Engineer: How does a nanobody grip a helical surface rich in tyrosines, whose rings want nonpolar cover while their hydroxyls want polar partners? That is the problem at this site on Profilin-2 from Caenorhabditis elegans.

The target sequence is: MSGWDDYIKLLFGKSPAIKRAAIIGSDGSVWARSGDANAFRATEVELKRFAALFNDINSVPGTGADLEEIHYIVPRVEEKLIFGKKEQTGFFAAKTNQAIVIAMYEGDNAQSASVRAGVEYIAQYLASSGY

The starting nanobody is: AVQLQASGGGFVQPGGSLRLSCAASGFDFIVTLMGWFRQAPGKEREFVSAIQNPESRTYYADSVKGRFTISRDNSKNTVYLQMNSLRAEDTATYYCARQSKFRGIEYFRSGLDLVWGQGTQVTVSS

Structure prediction before any mutation:
């Protein structure tokens, strides 16, 4: 197991609403992903396409985003954050210079706040560490 | 509550070795830059070494490179400083520290906004 798997474990600890998670490089390469019962199933092709959304982030609300062959609407973005939503599920993805931290969650708006906080916590640490 | 507990100091002859330990609790160990500072009598506290996750990046003051090795054991939430080829000028109180804000290594080296453990005395003398 890589040292990156420890960050997936920590991220799961930030909210029980988190069901799947990954840390990928800004090029879409997988550094770690949740597995077993929580398998994050996005393909390399899909992740490269997803990572590229950050290159034109203001256009993303107009197109939405795809992960795990699920299409999400994107109600809003921030400078380095994409929020996707579909029914009672969603994701948060936060980008640093070298990495993107992704959490897929289940639940309503009240539960999404802790998911966002966890994703941003990990991303902020990685950014401070040179990633 | 005590977050950092340092141990392993003592008396040693020049050329000898000591291993310091810093047991950590009460924070997310893997999102921490941790390390060691030392303070000799009459001198300012100075940076010795640091270690950072992920990938266990290590940093050393020039005066200790090649003689000291910092390491960590995530299963024990513990950072170690192996001190070899000790010299009289290594005599100091050694302090374990962690960052309290997500900043880089240069901010850590400045000593600002760190959480400090209690010191452990290292004395190198004939």
């Amino acid at each position: 197991m890589s040292g990156w798997d420890d960050y997936i474990k920590l991220l799961f600890g930030k909210s029980p609403a988190i069901k799947r998670a990954a840390i990928i490089g800004s090029d879409g390469s997988v550094w770690a992903r949740s597995g077993d019962a929580n398998a994050f199933r996005a393909t390399e092709v899909e992740l490269k396409r997803f990572a590229a959304l950050f290159n034109d982030i203001n256009s993303v609300p107009g197109t939405g985003a795809d992960l795990e062959e699920i299409h999400y609407i994107v109600p809003r973005v921030e400078e380095k954050l994409i929020f996707g939503k579909k029914e009672q599920t969603g994701f948060f993805a936060a980008k640093t210079n070298q990495a993107i931290v992704i959490a897929m969650y289940e639940g309503d708006n009240a539960q999404s706040a802790s998911v966002r906080a966890g994703v941003e916590y990990i991303a902020q640490y990685l950014a401070s560490s040179g990633y | 509550a005590v977050q950092l507990q340092a141990s392993g100091g003592g008396f040693v002859q020049p050329g000898g070795s000591l291993r310091l330990s810093c047991a950590a609790s009460g924070f997310d160990f893997i999102v921490t830059l941790m390390g060691w500072f030392r303070q000799a009598p009459g001198k300012e506290r100075e940076f010795v070494s640091a270690i950072q996750n992920p990938e266990s990046r290590t940093y050393y003051a020039d005066s200790v490179k090649g003689r000291f090795t910092i390491s960590r054991d995530n299963s024990k939430n513990t950072v170690y400083l192996q001190m070899n080829s000790l010299r009289a000028e290594d005599t100091a109180t050694y302090y374990c520290a962690r960052q309290s804000k997500f900043r880089g290594i240069e901010y850590f080296r400045s000593g600002l906004d760190l959480v400090w453990g209690q010191g452990t005395q290292v004395t190198v003398s004939s």

Analyst: All binding effects here come from structure prediction, as do the structures, and none from experiment. Numbering runs sequentially along each chain, without an antibody scheme. The target offers W4, D6, Y7, L10 and K14 on one helical stretch, Y121, Q124, Y125, L126, S128 and S129 on another, and Y131 in a loop. Each step is compared with the template, the best design so far.

Engineer: What do D28→V in CDR1, with P54→V and R57→Y in CDR2, do to the starting nanobody?

Analyst: The modelled interaction gets far weaker. In the template, D28 forms a salt bridge with target K14 and a hydrogen bond to Y121, neither possible for a valine side chain. P54 nestles against target W4, Y7, L126 and Y131, while R57 bonds to the target's S129 backbone. The variant cannot be placed reliably, so which loss matters is unclear.

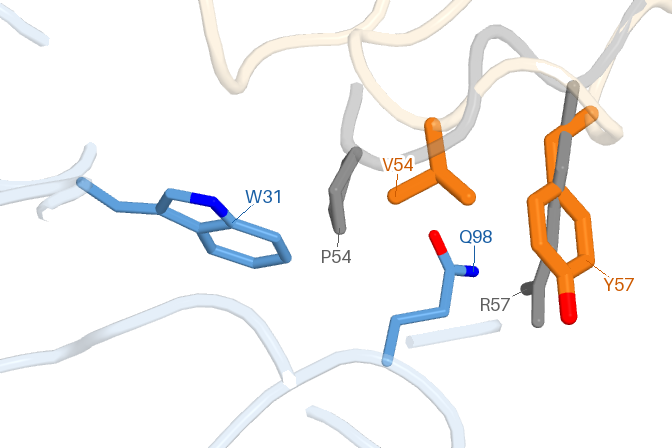
P54→V and R57→Y, with the old binder overlaid on the new pose, old side chains gray, new ones orange, and target W31 and Q98 blue. Here and below, any dashes link polar atoms that lie close in one sampled model; only those that persist from model to model count as bonds in the text.

Engineer: What about D28→T and I30→Y in CDR1, with G104→N in CDR3?

Analyst: That is expected to be a much weaker binder, with no dependable pose. Threonine gives up the charge facing target K14, and tyrosine may be too bulky where I30 fits against target D6, Y7 and L10. G104 only grazes target S128.

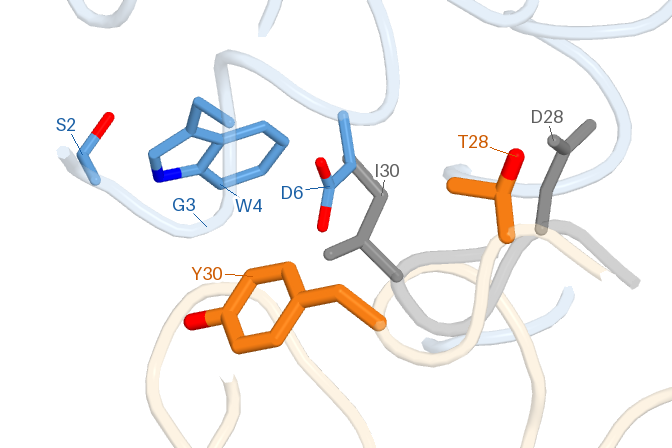
I30→Y and D28→T, old binder overlaid on the new pose, with target S2, G3, W4 and D6.

Engineer: And V31→L, E55→G and F102→G, one in each CDR?

Analyst: These are expected to reduce affinity sharply. Template V31 lies against target Y7, Y121 and Y125, E55 hydrogen-bonds to target Y131, and F102 covers target Y121, Q124 and Y125. Losing that ring is a plausible cost, although the new arrangement is uncertain.

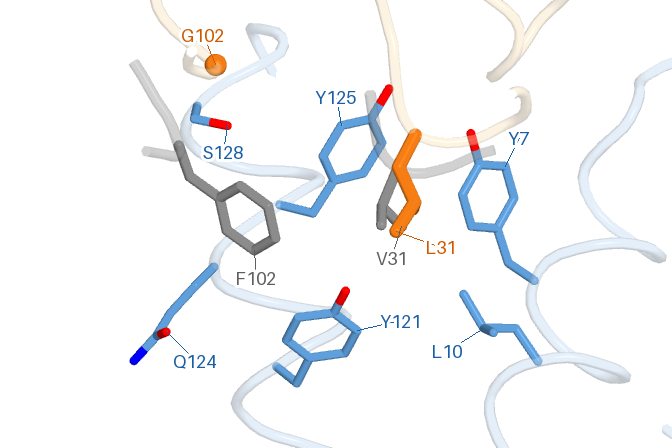
V31→L and F102→G with target Y7, Y121, Q124 and Y125.

Engineer: Suppose E55→G comes with V31→A and T32→S in CDR1?

Analyst: The modelled interaction gets stronger, and this becomes the template. Of the target tyrosines, A31 keeps only Y125, to which S32 gains a backbone hydrogen bond. G55 lets go of target Y131, as does the binder's R57. Smaller side chains may let CDR1 settle closer, but no single change can take the credit.

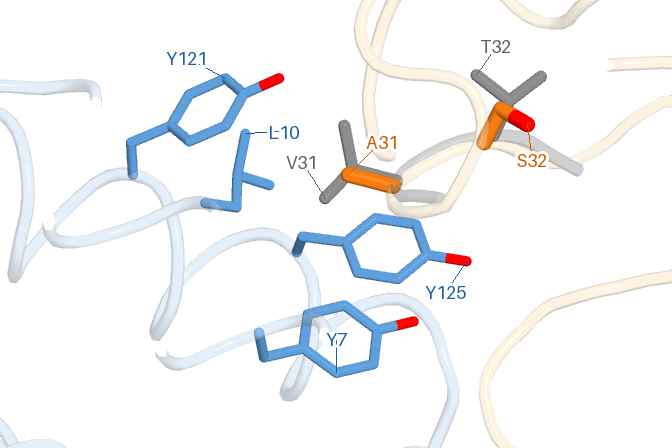
V31→A and T32→S with target Y7, L10, Y121 and Y125.

Engineer: What does S32→M do alone?

Analyst: It is expected to reduce affinity. The backbone hydrogen bond to target Y125 disappears, and methionine merely brushes that residue and Y121. The longer chain probably disturbs the loop without finding useful packing.

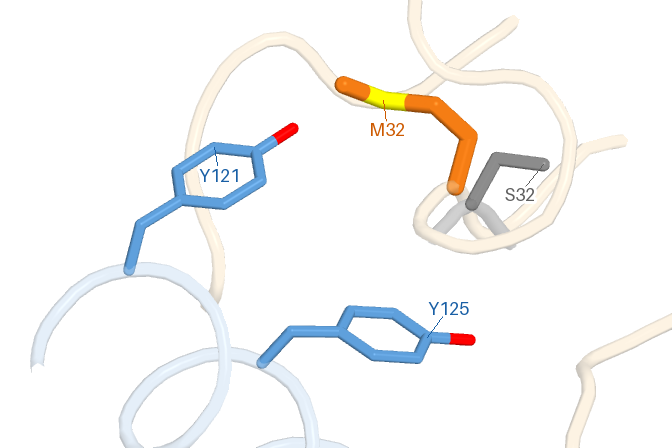
S32→M with target Y121 and Y125.

Engineer: How about L33→A in CDR1, with G104→A and L112→S in CDR3?

Analyst: They are expected to enhance affinity slightly, and all are carried forward. A33 now grazes target Y125, position 104 still skims target S128, and 112 has no lasting contact either way. S32 even loses its backbone bond, so the contacts do not explain the gain.

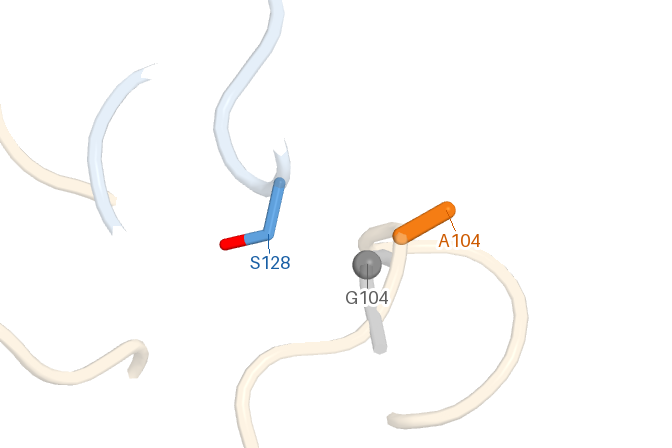
G104→A with target S128.

Engineer: Next, I30→V, A31→L and F102→G?

Analyst: A far weaker binder is expected, and its placement is unresolved. Valine shortens the side chain facing target L10, and glycine removes the CDR3 ring. Leucine may also crowd the spot where A31 now rests on target Y121 and Y125.

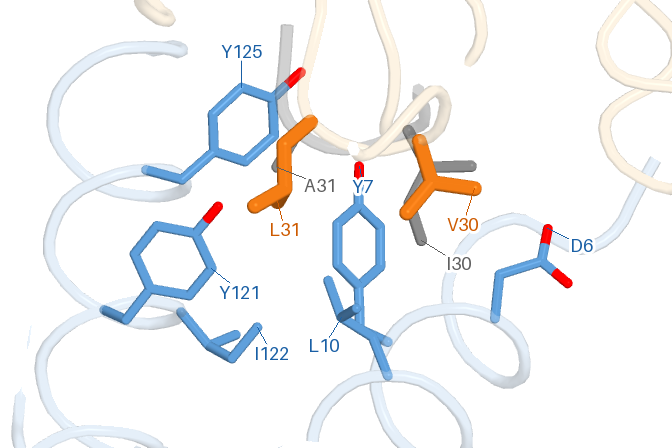
I30→V and A31→L with target Y7, L10, Y121 and Y125.

Engineer: What follows from S32→Y, N53→H in CDR2, and F102→P?

Analyst: The modelled interaction weakens greatly. All three template residues meet target Y125: S32 lightly, N53 through a backbone hydrogen bond, and F102 by packing. Reshaping so much around one tyrosine may spoil the fit, though no trustworthy pose shows how.

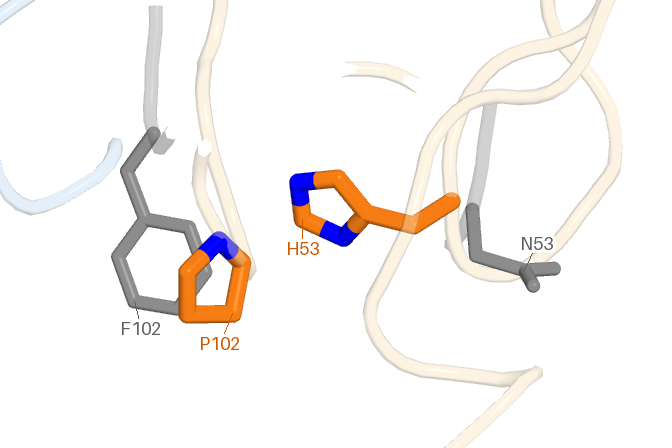
F102→P and N53→H, with the old binder overlaid on the new pose.

Engineer: What if A31→V, S32→T and A104→G restore those starting residues?

Analyst: That is expected to reduce affinity. V31 regains target Y7, G104 bonds backbone to backbone with target S128, and binder Q52 bonds to target Y125, which T32 only skims. However, D28 stops packing against target Y121. The branched residues may shift CDR1 unfavorably, and added contacts need not mean a better fit.

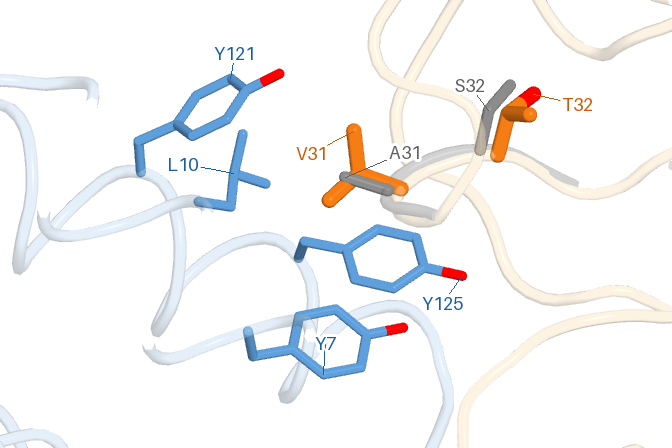
A31→V and S32→T with target Y7, L10, Y121 and Y125.

Engineer: And A31→M, with F102→T and R103→T in CDR3?

Analyst: This is expected to be a far weaker binder. M31 reaches further than alanine, adding target Y7, L10 and I122, and CDR2 gains hydrogen bonds. But T102 keeps only target Y125, and D28 again loses its packing on target Y121. Position 103 stays marginal. Uncovering Y121 and Q124 on the CDR3 side may outweigh the gains.

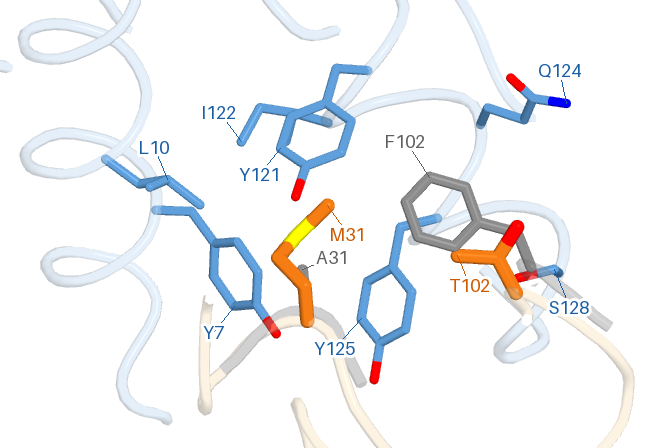
A31→M and F102→T with target Y7, L10, Y121, I122, Q124 and Y125.

Engineer: How do I30→W, F102→W and A104→S fare?

Analyst: They are expected to reduce affinity greatly, leaving no credible pose. Tryptophan is largely nonpolar, but its double ring may not fit where I30 and F102 lie against the helices. A104 has just a glancing contact with target S128 to lose.

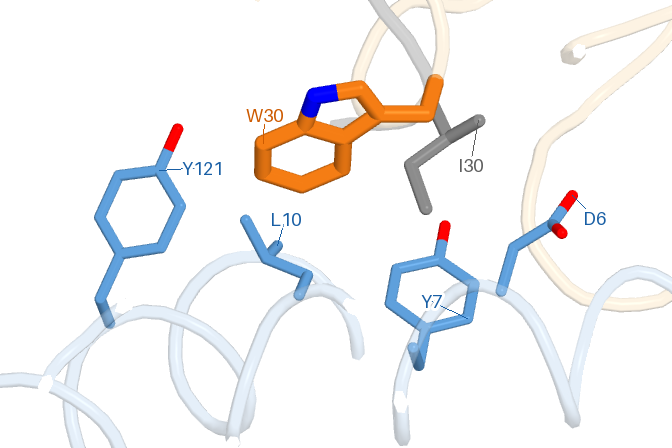
I30→W with target D6, Y7, L10 and Y121.

Engineer: Take A31→L, S32→Y and F102→P together. What happens?

Analyst: The modelled interaction becomes much weaker. Small residues beside target Y125 turn bulky while the phenyl ring covering it goes. Crowding and lost packing are both plausible, but the geometry is too uncertain to say.

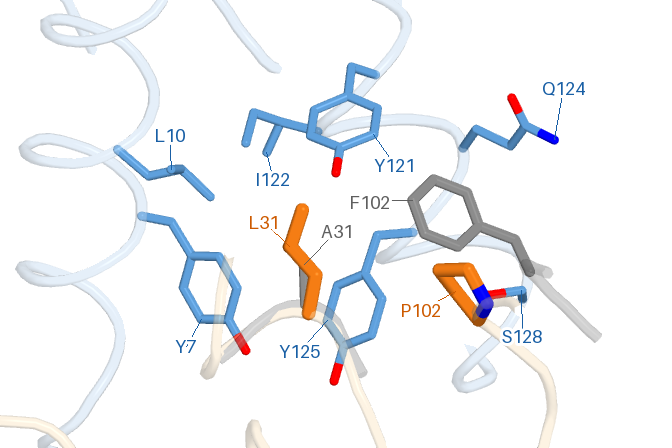
A31→L and F102→P with target Y7, Y121, Q124 and Y125.

Engineer: What of D28→E, I30→V and F102→P?

Analyst: Affinity is expected to fall steeply. E28 keeps the salt bridge to target K14 but loses Y121. V30 keeps the backbone bond to target Y7 but no longer packs against Y7 or L10. P102 retains phenylalanine's partners and adds a backbone bond to target Q124, and binder A31 and Q52 gain bonds too. This suggests that exact shape matters beyond conserved charge or extra hydrogen bonds.

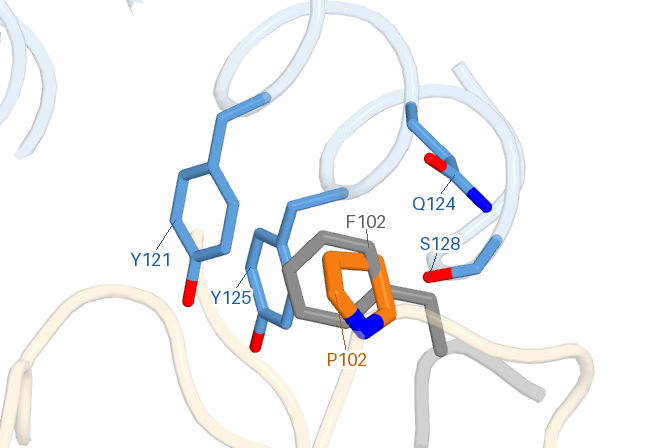
F102→P with target Y121, Q124, Y125 and S128.

Engineer: And I30→V with S32→T and F102→G?

Analyst: That is expected to be a much weaker binder, without a settled pose. Trimming I30 and F102 probably strips packing from both target helices, while threonine adds a branch near target Y125.

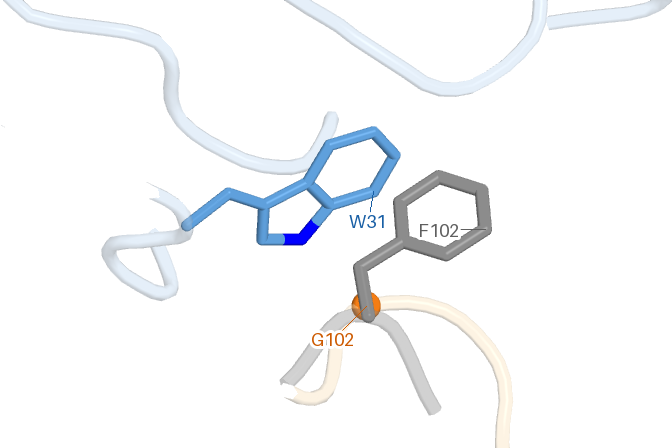
F102→G, old binder overlaid on the new pose, with target W31.

Engineer: Where do D28→E, N53→H and F102→P lead?

Analyst: To a far weaker modelled interaction. The template residues hold target K14, Y121 and Y125 from three loops, so all three may be disturbed at once. The new contacts cannot be read reliably.

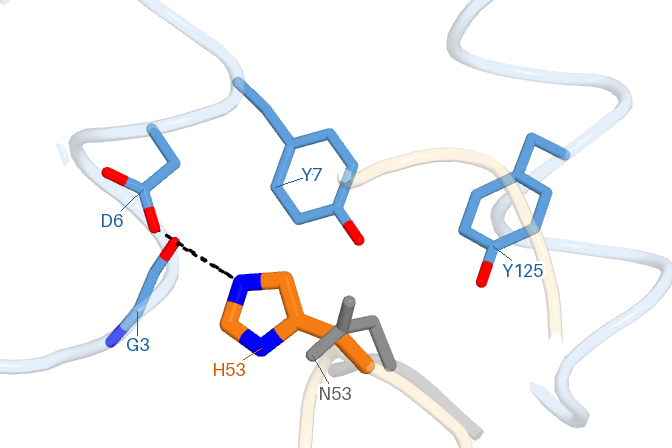
N53→H with target G3, D6, Y7 and Y125.

Engineer: What does I105→L in CDR3 do?

Analyst: It is expected to enhance affinity slightly, and it joins the template. Neither isomer touches the target consistently, so contacts offer no explanation. Moving the branch away from the backbone might ease the loop's shape.

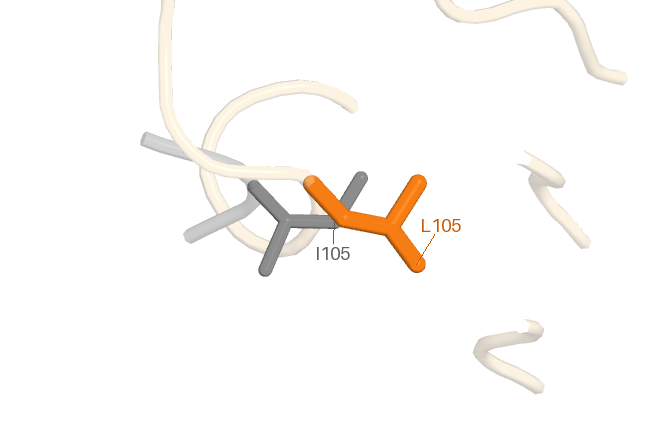
I105→L, with no target residue near enough to draw.

Engineer: On that template, what about A31→L, N53→H and F102→P?

Analyst: The modelled interaction gets much weaker, and no clear pose emerges. A31, N53 and F102 all border target Y125, so the replacements may disrupt the fit around its ring.

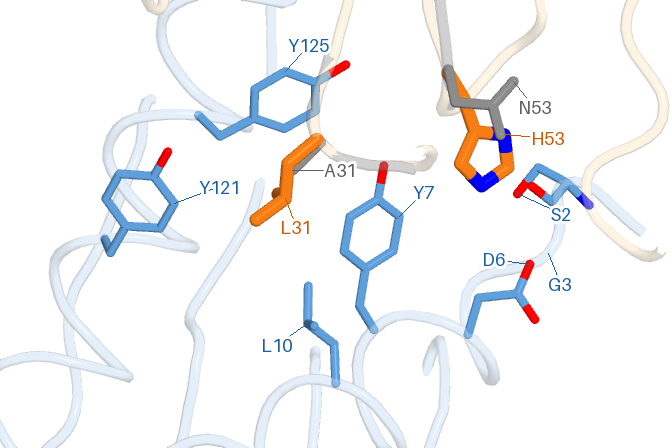
N53→H and A31→L with target D6, Y7, L10, Y121 and Y125.

Engineer: And I30→V, A31→L and F102→G, now with L105 present?

Analyst: Again a far weaker binder is expected, with its position undetermined. L105 apparently cannot compensate for altering the side chains that cover target Y7, L10, Y121 and Y125.

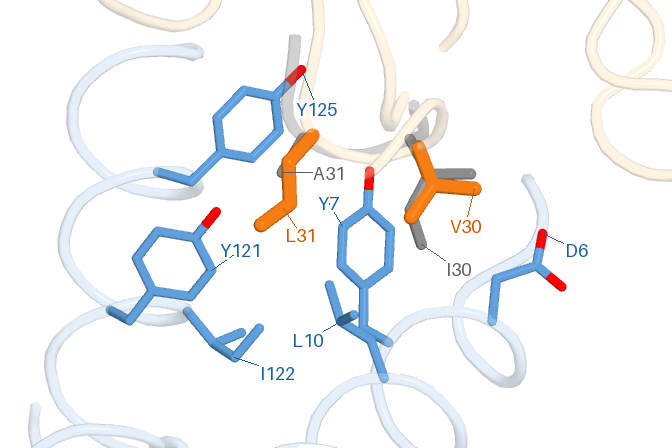
A31→L and I30→V with target Y7, L10, Y121 and Y125.

Engineer: Which design comes out best overall?

Analyst: The template carrying V31→A, T32→S, L33→A, E55→G, G104→A, I105→L and L112→S, which is expected to be a far stronger binder than the start and has a confidently predicted interface.

Its sequence is: AVQLQASGGGFVQPGGSLRLSCAASGFDFIASAMGWFRQAPGKEREFVSAIQNPGSRTYYADSVKGRFTISRDNSKNTVYLQMNSLRAEDTATYYCARQSKFRALEYFRSGSDLVWGQGTQVTVSS

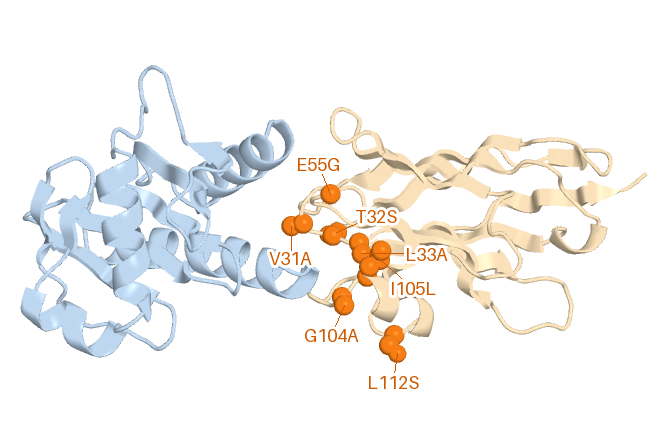
The final complex, with the target pale blue, the binder pale orange, and side chains that differ from the start as orange spheres.

Engineer: So what does this target want from a binder?

Analyst: The predictions favor nonpolar cover for its tyrosines, edged with polar contacts. In CDR1, that means aspartate at 28 for target K14 and Y121, isoleucine at 30 against target D6, Y7 and L10, and small residues at 31 and 32. In CDR2, P54 sits among target W4, Y7, L126 and Y131, N53 bonds to target Y125, and Q52 and R57 meet target S129. In CDR3, F102 covers target Y121, Q124 and Y125, while A104 pairs its backbone with that of target S128.

They disfavor bulk at 31 and 32, resizing 28 or 30, and replacing F102. Every step that replaces F102 is predicted to bind far more weakly, but each carries other changes too. Among these warnings, only the one against methionine at 32 rests on a change made alone.